# A nanobody against a euryarchaeal antibiotic biosynthesis monooxygenase

## The starting complex

The starting design was a 125-residue nanobody (VHH) that sat across a helical face and a neighbouring strand of its target, an antibiotic biosynthesis monooxygenase from Euryarchaeota. All structures and binding effects described here were computed, and however plausible they seem, none was measured.

Target sequence: MGEDTIFSIGEWTVTPGKEKVFLEKWRDFSQWSLNHINGGRWVYVVQDRERPNKFISFGIWESAEDYAAWRHSTKFKSAFAEFGNLCDKVEYSTSTEVLHRYR

Starting nanobody: QVQLQESGGGLVQAGGSLRLSCAASGRTDSINAMGWFRQAPGKEREFVATIVKLDDLTYYTDSVKGRFTISRDNAKNTVYLQMNSLKPDDTAVYYCAASRPKNLVGKKPSDYDYWGQGTQVTVSS

Here is the predicted structure of the unmutated complex.
């Protein structure tokens, strides 16, 4: 991945008891995202091992244009409205890759 | 570094409407969400509504859904709360609040970094 690779990062504090619904909707949204955005590479959602209602999401996009296509889609807007209703708190940011290393 | 000034409070009959305004000044480029909280006598400050920079997504507490509408005028750095079908239970001091860039959705007072002085809304029966 190059200098233009964009990471979309979400920190989700899900309302206790809504974790299953949150994950179901994320699964559907992430499947749509990777199927419909050519430069969508990976989506990860990880759960905090000590606080089960806390999640971190990572989306990896090959370019700013690919990120923008995803970010401005009607699907993004409807999905994030739903996610916000399932959460007590949401933090969101984007970052540029500066280092990766693989085996 | 961010100052918030509310206006538009007052006395209104039940069933009536009011529009609150919150003007932000200072380093407004650091704000990611703006919203309203309210505090009735003897109660804790509670979340009412928020509007976030991300696509102007809006979130409301259940008791105001369908009656209150939050909106933003980016040209004026101002957020509005249109309050319709007001009830005596809506009587409170209403506070404007703002959060820094990472806070997309926050429904607790501790999620907000900047606060206005508050404006009184009184709904008579």
């Amino acid at each position: 991945m190059g200098e233009d690779t964009i990471f979309s990062i979400g920190e989700w504090t899900v309302t206790p008891g809504k974790e299953k619904v949150f994950l179901e909707k994320w699964r559907d949204f992430s499947q749509w995202s990777l199927n419909h955005i050519n430069g969508g590479r990976w989506v990860y959602v990880v759960q905090d091992r000590e606080r089960p209602n806390k999640f971190i999401s990572f989306g990896i996009w090959e370019s700013a244009e690919d990120y923008a296509a995803w970010r401005h889609s009607t699907k993004f807007k409807s999905a994030f409205a739903e996610f916000g209703n399932l959460c007590d708190k949401v933090e969101y940011s984007t970052s540029t890759e500066v280092l990766h290393r693989y085996r | 570094q961010v100052q918030l000034q509310e206006s538009g409070g007052g006395l209104v009959q039940a069933g009536g409407s009011l529009r609150l305004s919150c003007a932000a000044s200072g380093r407004t480029d650091s704000i990611n969400a703006m919203g309203w909280f309210r505090q009735a006598p003897g109660k804790e400050r509670e979340f009412v509504a928020t509007i976030v920079k991300l696509d102007d997504l809006t979130y409301y507490t259940d008791s105001v859904k369908g009656r209150f509408t939050i909106s933003r005028d980016n040209a004026k750095n101002t957020v509005y709360l249109q309050m319709n079908s007001l009830k005596p239970d809506d009587t409170a001091v209403y506070y404007c609040a703002a959060s820094r860039p990472k806070n997309l959705v926050g429904k607790k007072p501790s999620d907000y970094d900047y606060w206005g002085q508050g404006t009184q809304v009184t709904v008579s029966s």

Residues are numbered sequentially along each chain, not by an antibody scheme. The nanobody's CDR2 covered the helical face. Its Leu54 and Leu57 lay over target Arg71, Phe76, Lys77 and Phe80, its Asp55 formed a salt bridge with Arg71, and its Tyr59 rested on Ala81 and Gly84.

CDR3 followed the strand. Binder Lys102, Leu104 and Val105 paired backbone to backbone with target Tyr92 and Val90, and Leu104 also packed against Phe80, Val90 and Tyr92. Binder Lys107 reached the backbone of target Gly84 and Cys87, while binder Asp111 paired with target Lys89.

All mutations were in the nanobody. Each mutant was built on and compared with the parent, meaning the best design up to that point.

## Anchors in CDR2 and CDR3

Y59I yielded a binder predicted to grip the target far less firmly than the parent. In CDR2, Tyr59 had hydrogen-bonded to the backbone of target Phe80 and lain against Ala81 and Gly84. The mutant could not be placed reliably, perhaps because a short, branched side chain cannot cover this shallow helical surface as a ring does.

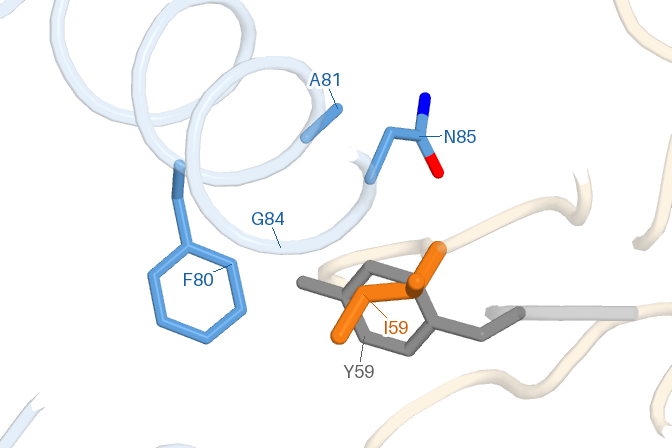
Y59I beside target Phe80, Ala81, Gly84 and Asn85, with the old side chain gray, the new one orange and target residues blue. In every panel, a dashed line is a polar contact in that particular model; a bond that most other predictions lack is treated as absent in the text.

The D55F mutant was expected to bind about as avidly as the parent. The salt bridge to target Arg71 gave way to ring packing against Arg71, Phe76, Phe80 and Tyr92, and binder Asp56 picked up a salt bridge to Lys77. However, binder Leu54 lost its hold on Arg71, Phe76 and Phe80, so one hydrophobic group seemed simply to replace another. The parent was retained.

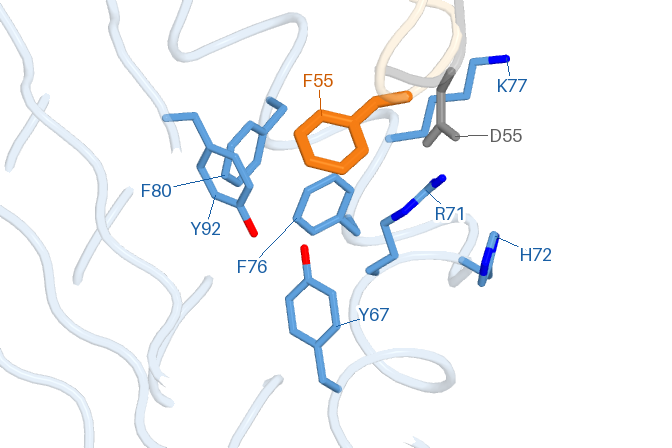
D55F with target Arg71, Phe76, Phe80 and Tyr92.

L54M+D111K rendered the binder much less potent in predicted binding, and no dependable pose emerged. Leu54 had packed on target Arg71, Phe76 and Phe80, and Asp111 had paired with target Lys89. A lysine facing that lysine would plausibly be repelled, but the two mutations could not be judged separately.

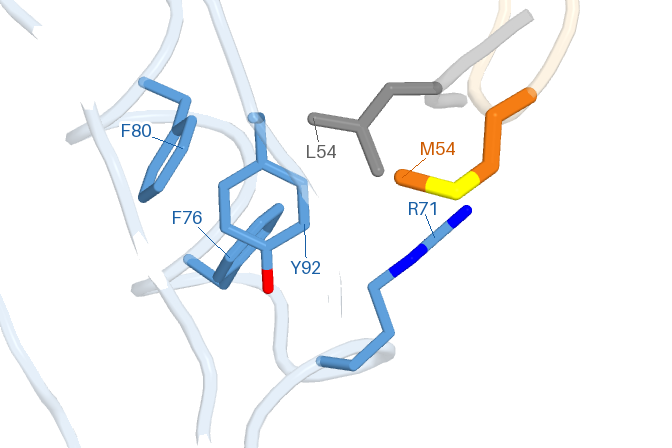
L54M, laid onto the parent's pose, with target Arg71, Phe76, Phe80 and Tyr92.

K107M, within CDR3, strongly disfavored modelled binding. Lys107 had donated hydrogen bonds to the backbone of target Gly84 and Cys87, where a helix ends. Exposed carbonyls at a helix end generally welcome a positively charged donor, and methionine offers neither charge nor donor. That may explain why its complex never settled into a credible arrangement.

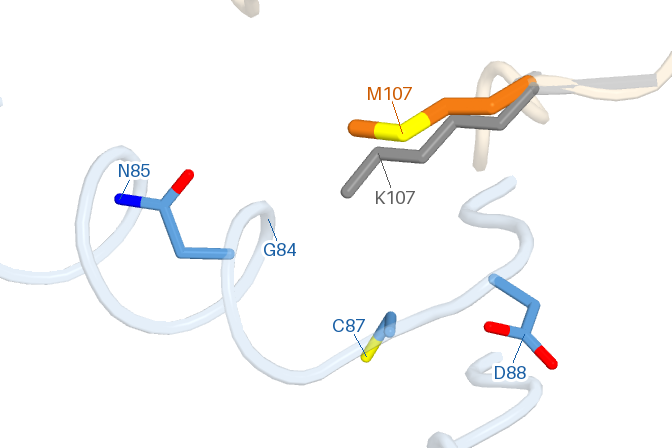
K107M, laid onto the parent's pose, near target Gly84, Cys87 and Asp88.

In the computational screen, Y59F+V105T was predicted to weaken binding sharply. It removed the hydroxyl that bonded to the backbone of target Phe80 and put a polar group where binder Val105 had packed on target Val90. With no trustworthy pose, this mutant alone could not show which change mattered.

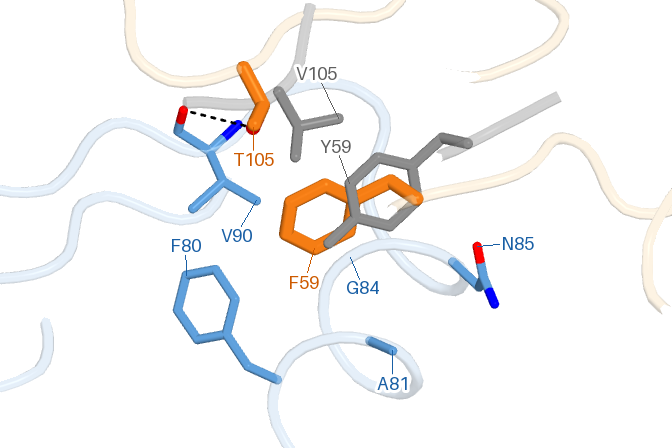
Y59F+V105T with target Phe80, Ala81, Gly84 and Val90.

Carrying K107M+D111Y, the modelled complex appeared less stable than the parent's. It gave up both the amine that reached target Gly84 and Cys87 and the acid that paired with target Lys89, and its placement was uncertain. The drop was smaller than for K107M alone, for reasons the contacts did not reveal.

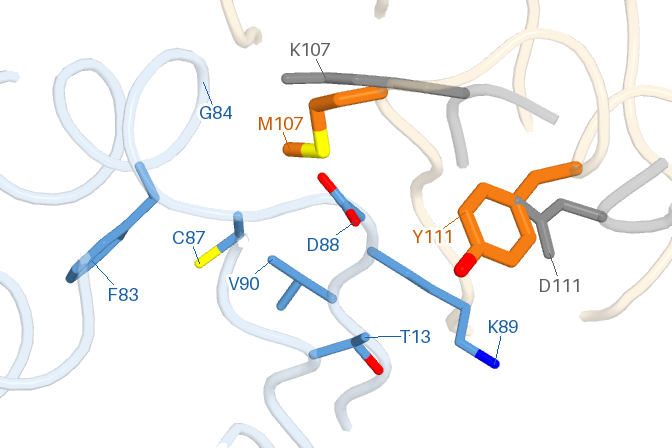
K107M+D111Y near target Gly84, Cys87, Asp88 and Lys89.

Y59R+D111F produced a binder with a far weaker predicted grip. A flexible cation replaced the ring lying on target Ala81 and Gly84, and an uncharged ring replaced the partner of target Lys89. Either change could have unseated the nanobody, for which no convincing pose was found.

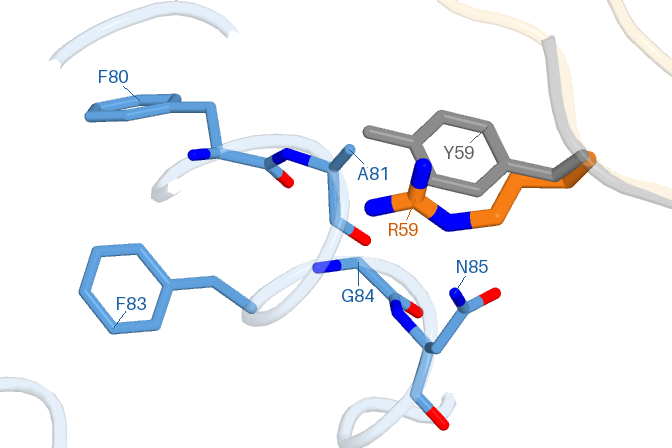
Y59R, laid onto the parent's pose, by target Phe80, Ala81 and Gly84.

## CDR2 and the helical face

The Y59F mutant was expected to bind much as the parent did, and was not adopted. Phe59 lost the hydrogen bond but still packed on target Phe80, Ala81 and Gly84, while CDR3 traded some contacts for others. Set beside Y59I, this suggested that the ring mattered more than the hydroxyl. It also implicated V105T, alone or in combination, in the result for Y59F+V105T.

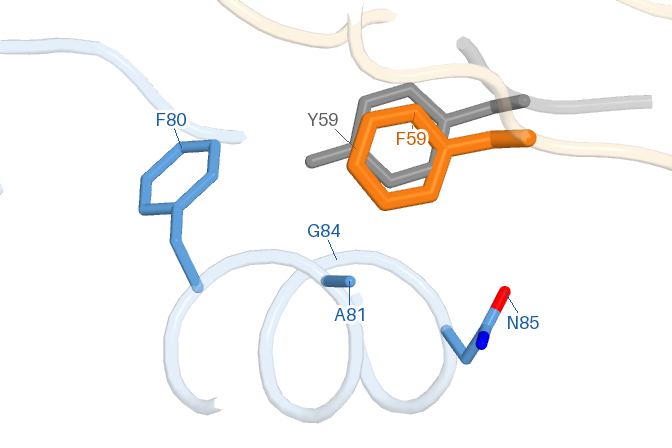
Y59F against target Phe80, Ala81, Gly84 and Asn85.

D55F+N103S left the binder far less potent in the prediction, without a well-defined pose. Since D55F alone had been neutral, suspicion fell on the CDR3 serine or on the pairing. Asn103 had only grazed target Lys89, Val90 and Glu91, so its contacts did not account for so large a loss.

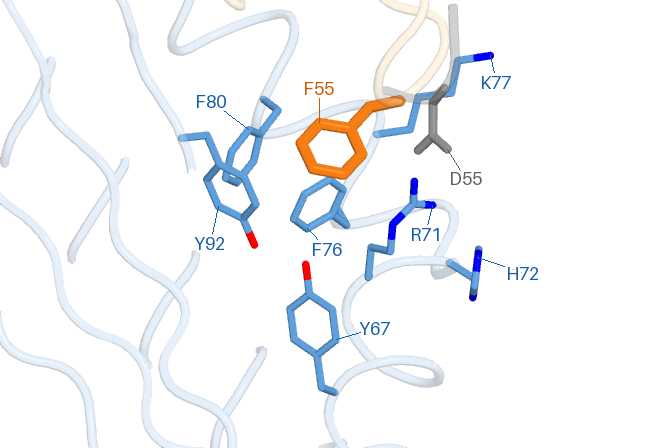
D55F with target Arg71, Phe76, Lys77 and Phe80.

D55Y, in CDR2, had a roughly neutral influence on computed binding, and the parent stayed. In place of the salt bridge, Tyr55 hydrogen-bonded to the backbone of target Arg71 and His72 and packed on Phe76 and Lys77. Binder Leu54 slipped off Arg71 and binder Leu57 off Lys77, which may have offset the gains. Again, the acid seemed replaceable.

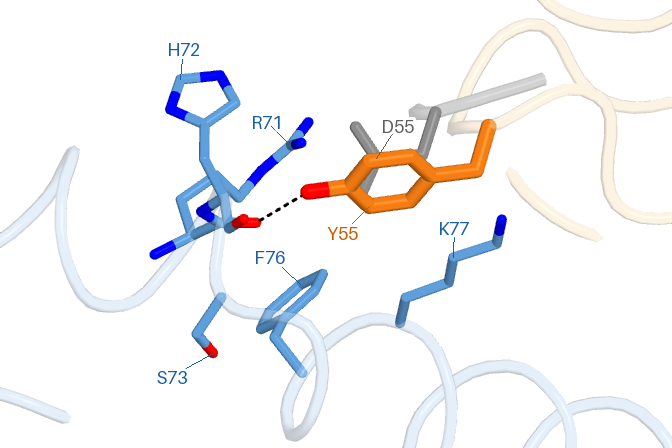
D55Y beside target Arg71, His72, Phe76 and Lys77.

L54I+N103D was predicted to weaken binding. Ile54 kept leucine's contact with target Arg71 but no longer reached Phe76 or Phe80, possibly because it branches closer to the backbone. In CDR3, Asp103 brought a negative charge close to target Glu91. Lost packing and repulsion were both reasonable causes, and neither was isolated.

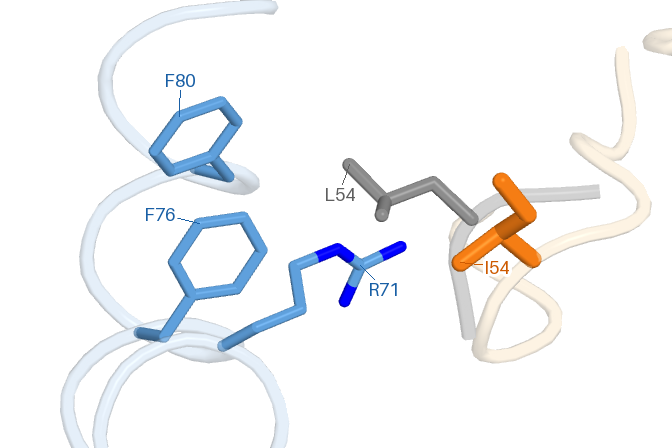
L54I with target Arg71, Phe76 and Phe80.

With L54N+Y59G, the predicted complex looked less stable than the parent's. Neither new residue held any lasting contact with the helical face, and the nanobody shifted. Binder Asp55 and Leu57 left target Lys77, and binder Lys102 lost its backbone bond to target Tyr92. Removing both hydrophobic side chains probably loosened CDR2, although why this cost less than Y59I alone was unclear.

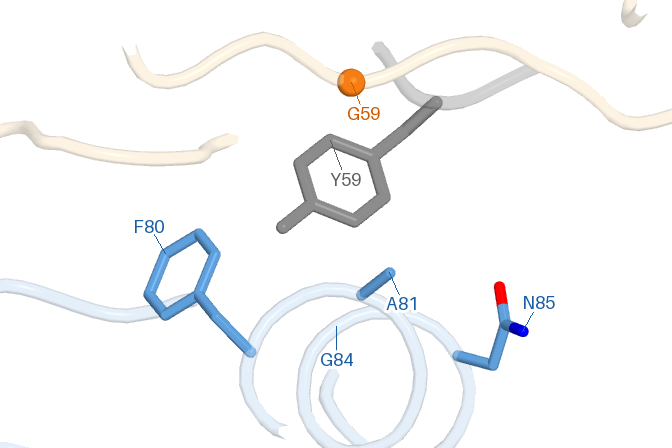
Y59G near target Phe80, Ala81, Gly84 and Asn85.

## CDR3 along the strand

D111F gave a binder predicted to hold the target far less firmly, with no reliable pose. Asp111 had both packed against target Lys89 and formed a salt bridge with it. Every mutant lacking this acid had fared poorly, and this single mutation supported the inference that Lys89 needed a negative partner.

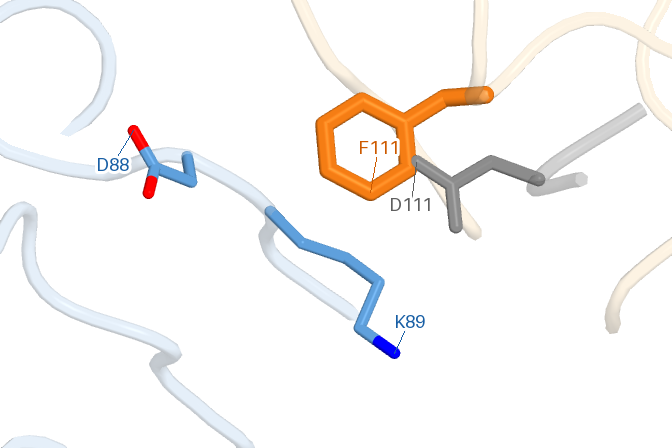
D111F beside target Asp88 and Lys89.

The V105M mutant was expected to bind about as avidly as the parent, which was kept. Met105 preserved the backbone bond to target Val90, but its longer side chain packed on Gly84 and Cys87 instead. Binder Lys107 gained a backbone bond to target Asp88, while CDR2 lost some packing on Phe80 and Lys77. The position seemed to tolerate another nonpolar residue without benefiting.

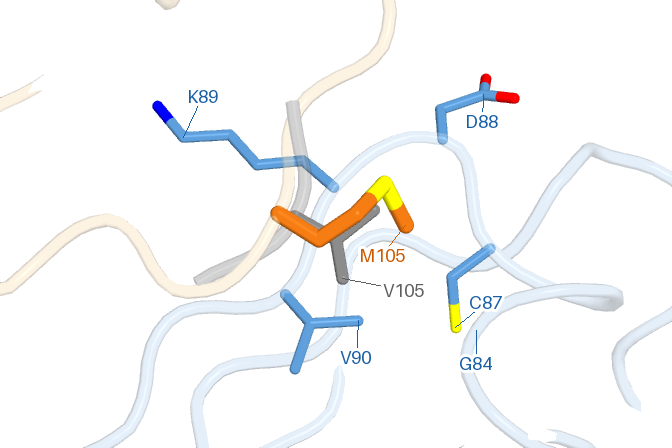
V105M among target Gly84, Cys87 and Val90.

N103I made the binder more potent in predicted binding, and this mutant became the parent. Where asparagine had only brushed the strand, Ile103 packed against target Lys89. Lysine's long hydrocarbon stem offers a surface for nonpolar contact, and isoleucine also favors an extended backbone. Either property could have helped, consistent with the poorer showing of the mutants carrying serine or aspartate here.

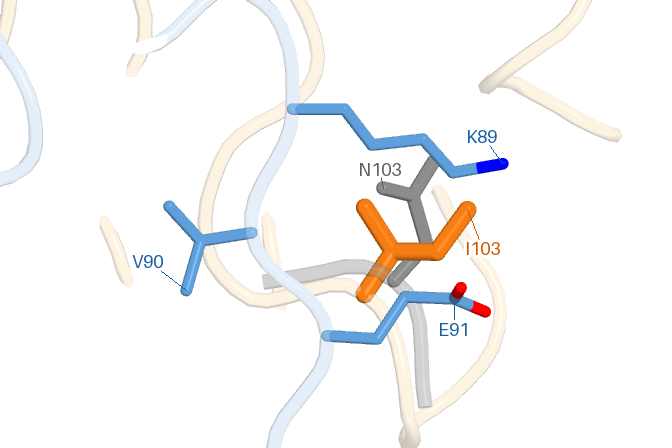
N103I next to target Lys89, Val90 and Glu91.

## Polar contacts and the CDR3 backbone

D55Q+K107R, spanning both loops, favored modelled binding over the N103I parent and was carried forward. Gln55 exchanged the salt bridge for hydrogen bonds to the backbone of target Arg71 and Ser73. It also packed on His72 and Lys77 and kept its own backbone bond to Lys77.

Arg107 maintained the bonds to target Gly84 and Cys87 and packed on Asp88, replacing a backbone bond that Lys107 had made there in this parent. Binder Arg100 gained a salt bridge to target Glu91, while Ile103 left Lys89. Both new side chains offered several hydrogen-bonding groups suited to exposed backbone, but neither was tried alone, so the gain belonged to the pair.

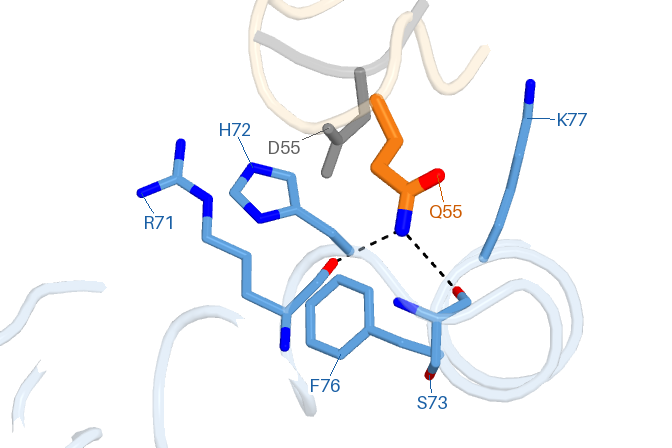
D55Q with target Arg71, His72, Ser73 and Lys77.

P101Q+V105G was predicted to weaken binding relative to the new parent. Pro101 had only skimmed target Tyr92, whereas Gln101 hydrogen-bonded to Lys89. Gly105, however, lost both the packing and the backbone bond to target Val90. The salt bridges from binder Arg100 to Glu91 and binder Lys102 to Glu11 also disappeared. Both mutations add flexibility, which may have loosened CDR3 on the strand.

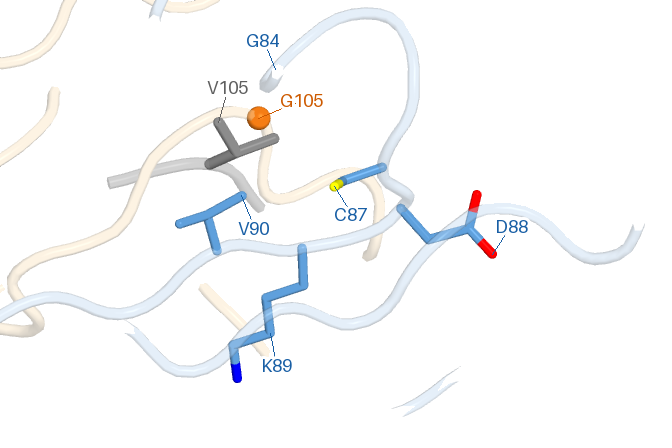
V105G near target Gly84, Cys87 and Val90.

Carrying K102L+G106N, the computed complex appeared much less stable than the parent's. Leu102 kept the backbone bond to target Tyr92 and packed against it, but gave up lysine's salt bridge to Glu11 and its packing on Glu91. Asn106 touched target Lys89, whereas glycine had scarcely met Asp88. Binder Arg100 lost its bridge to Glu91, and binder Arg107 let go of Cys87 and Asp88. Lost charge pairing or a distorted loop could have been responsible.

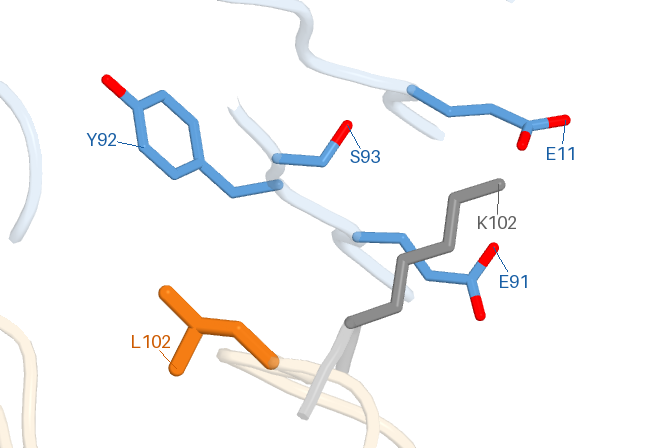
K102L with target Glu11, Glu91, Tyr92 and Ser93.

## What the target wants from a binder

The best design overall carried D55Q+N103I+K107R. It was predicted to bind far better than the starting nanobody, though its modelled interface was only moderately certain.

Best design: QVQLQESGGGLVQAGGSLRLSCAASGRTDSINAMGWFRQAPGKEREFVATIVKLQDLTYYTDSVKGRFTISRDNAKNTVYLQMNSLKPDDTAVYYCAASRPKILVGRKPSDYDYWGQGTQVTVSS

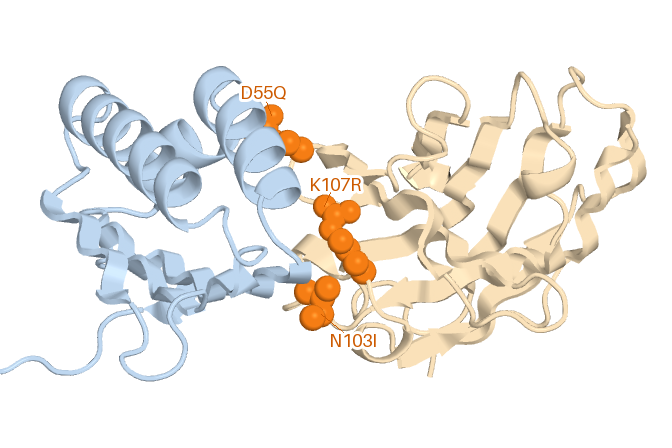
The whole final complex, with the target pale blue, the binder pale orange and the side chains that differ from the start as orange spheres.

On the helical face, the predictions favored an aromatic ring at binder position 59, lying over target Ala81 and Gly84, with the hydroxyl optional. Leucines at 54 and 57 covered the patch around target Phe76, Lys77 and Phe80, although Leu54 was only changed in pairs and Leu57 never. Position 55 was permissive: aromatic residues were neutral, and glutamine was part of an improved pair.

Along the strand, they favored preserving the backbone pairing with target Val90 and Tyr92, with isoleucine at binder position 103 and valine or methionine at 105. Leu104 linked strand and helix but went untested. Around this core, the preferred side chains were lysine or arginine at 107 for the backbone of target Gly84 and Cys87, and aspartate at 111 for target Lys89. More tentatively, basic residues at 100 and 102 suited target Glu91 and Glu11.

The clearest things to avoid, each predicted to be costly on its own, were replacing the ring at 59 with isoleucine, removing the charged donor at 107 and removing the acid at 111. Paired mutations also cautioned against serine or aspartate at 103, threonine or glycine at 105, and changing Lys102 and Gly106 together.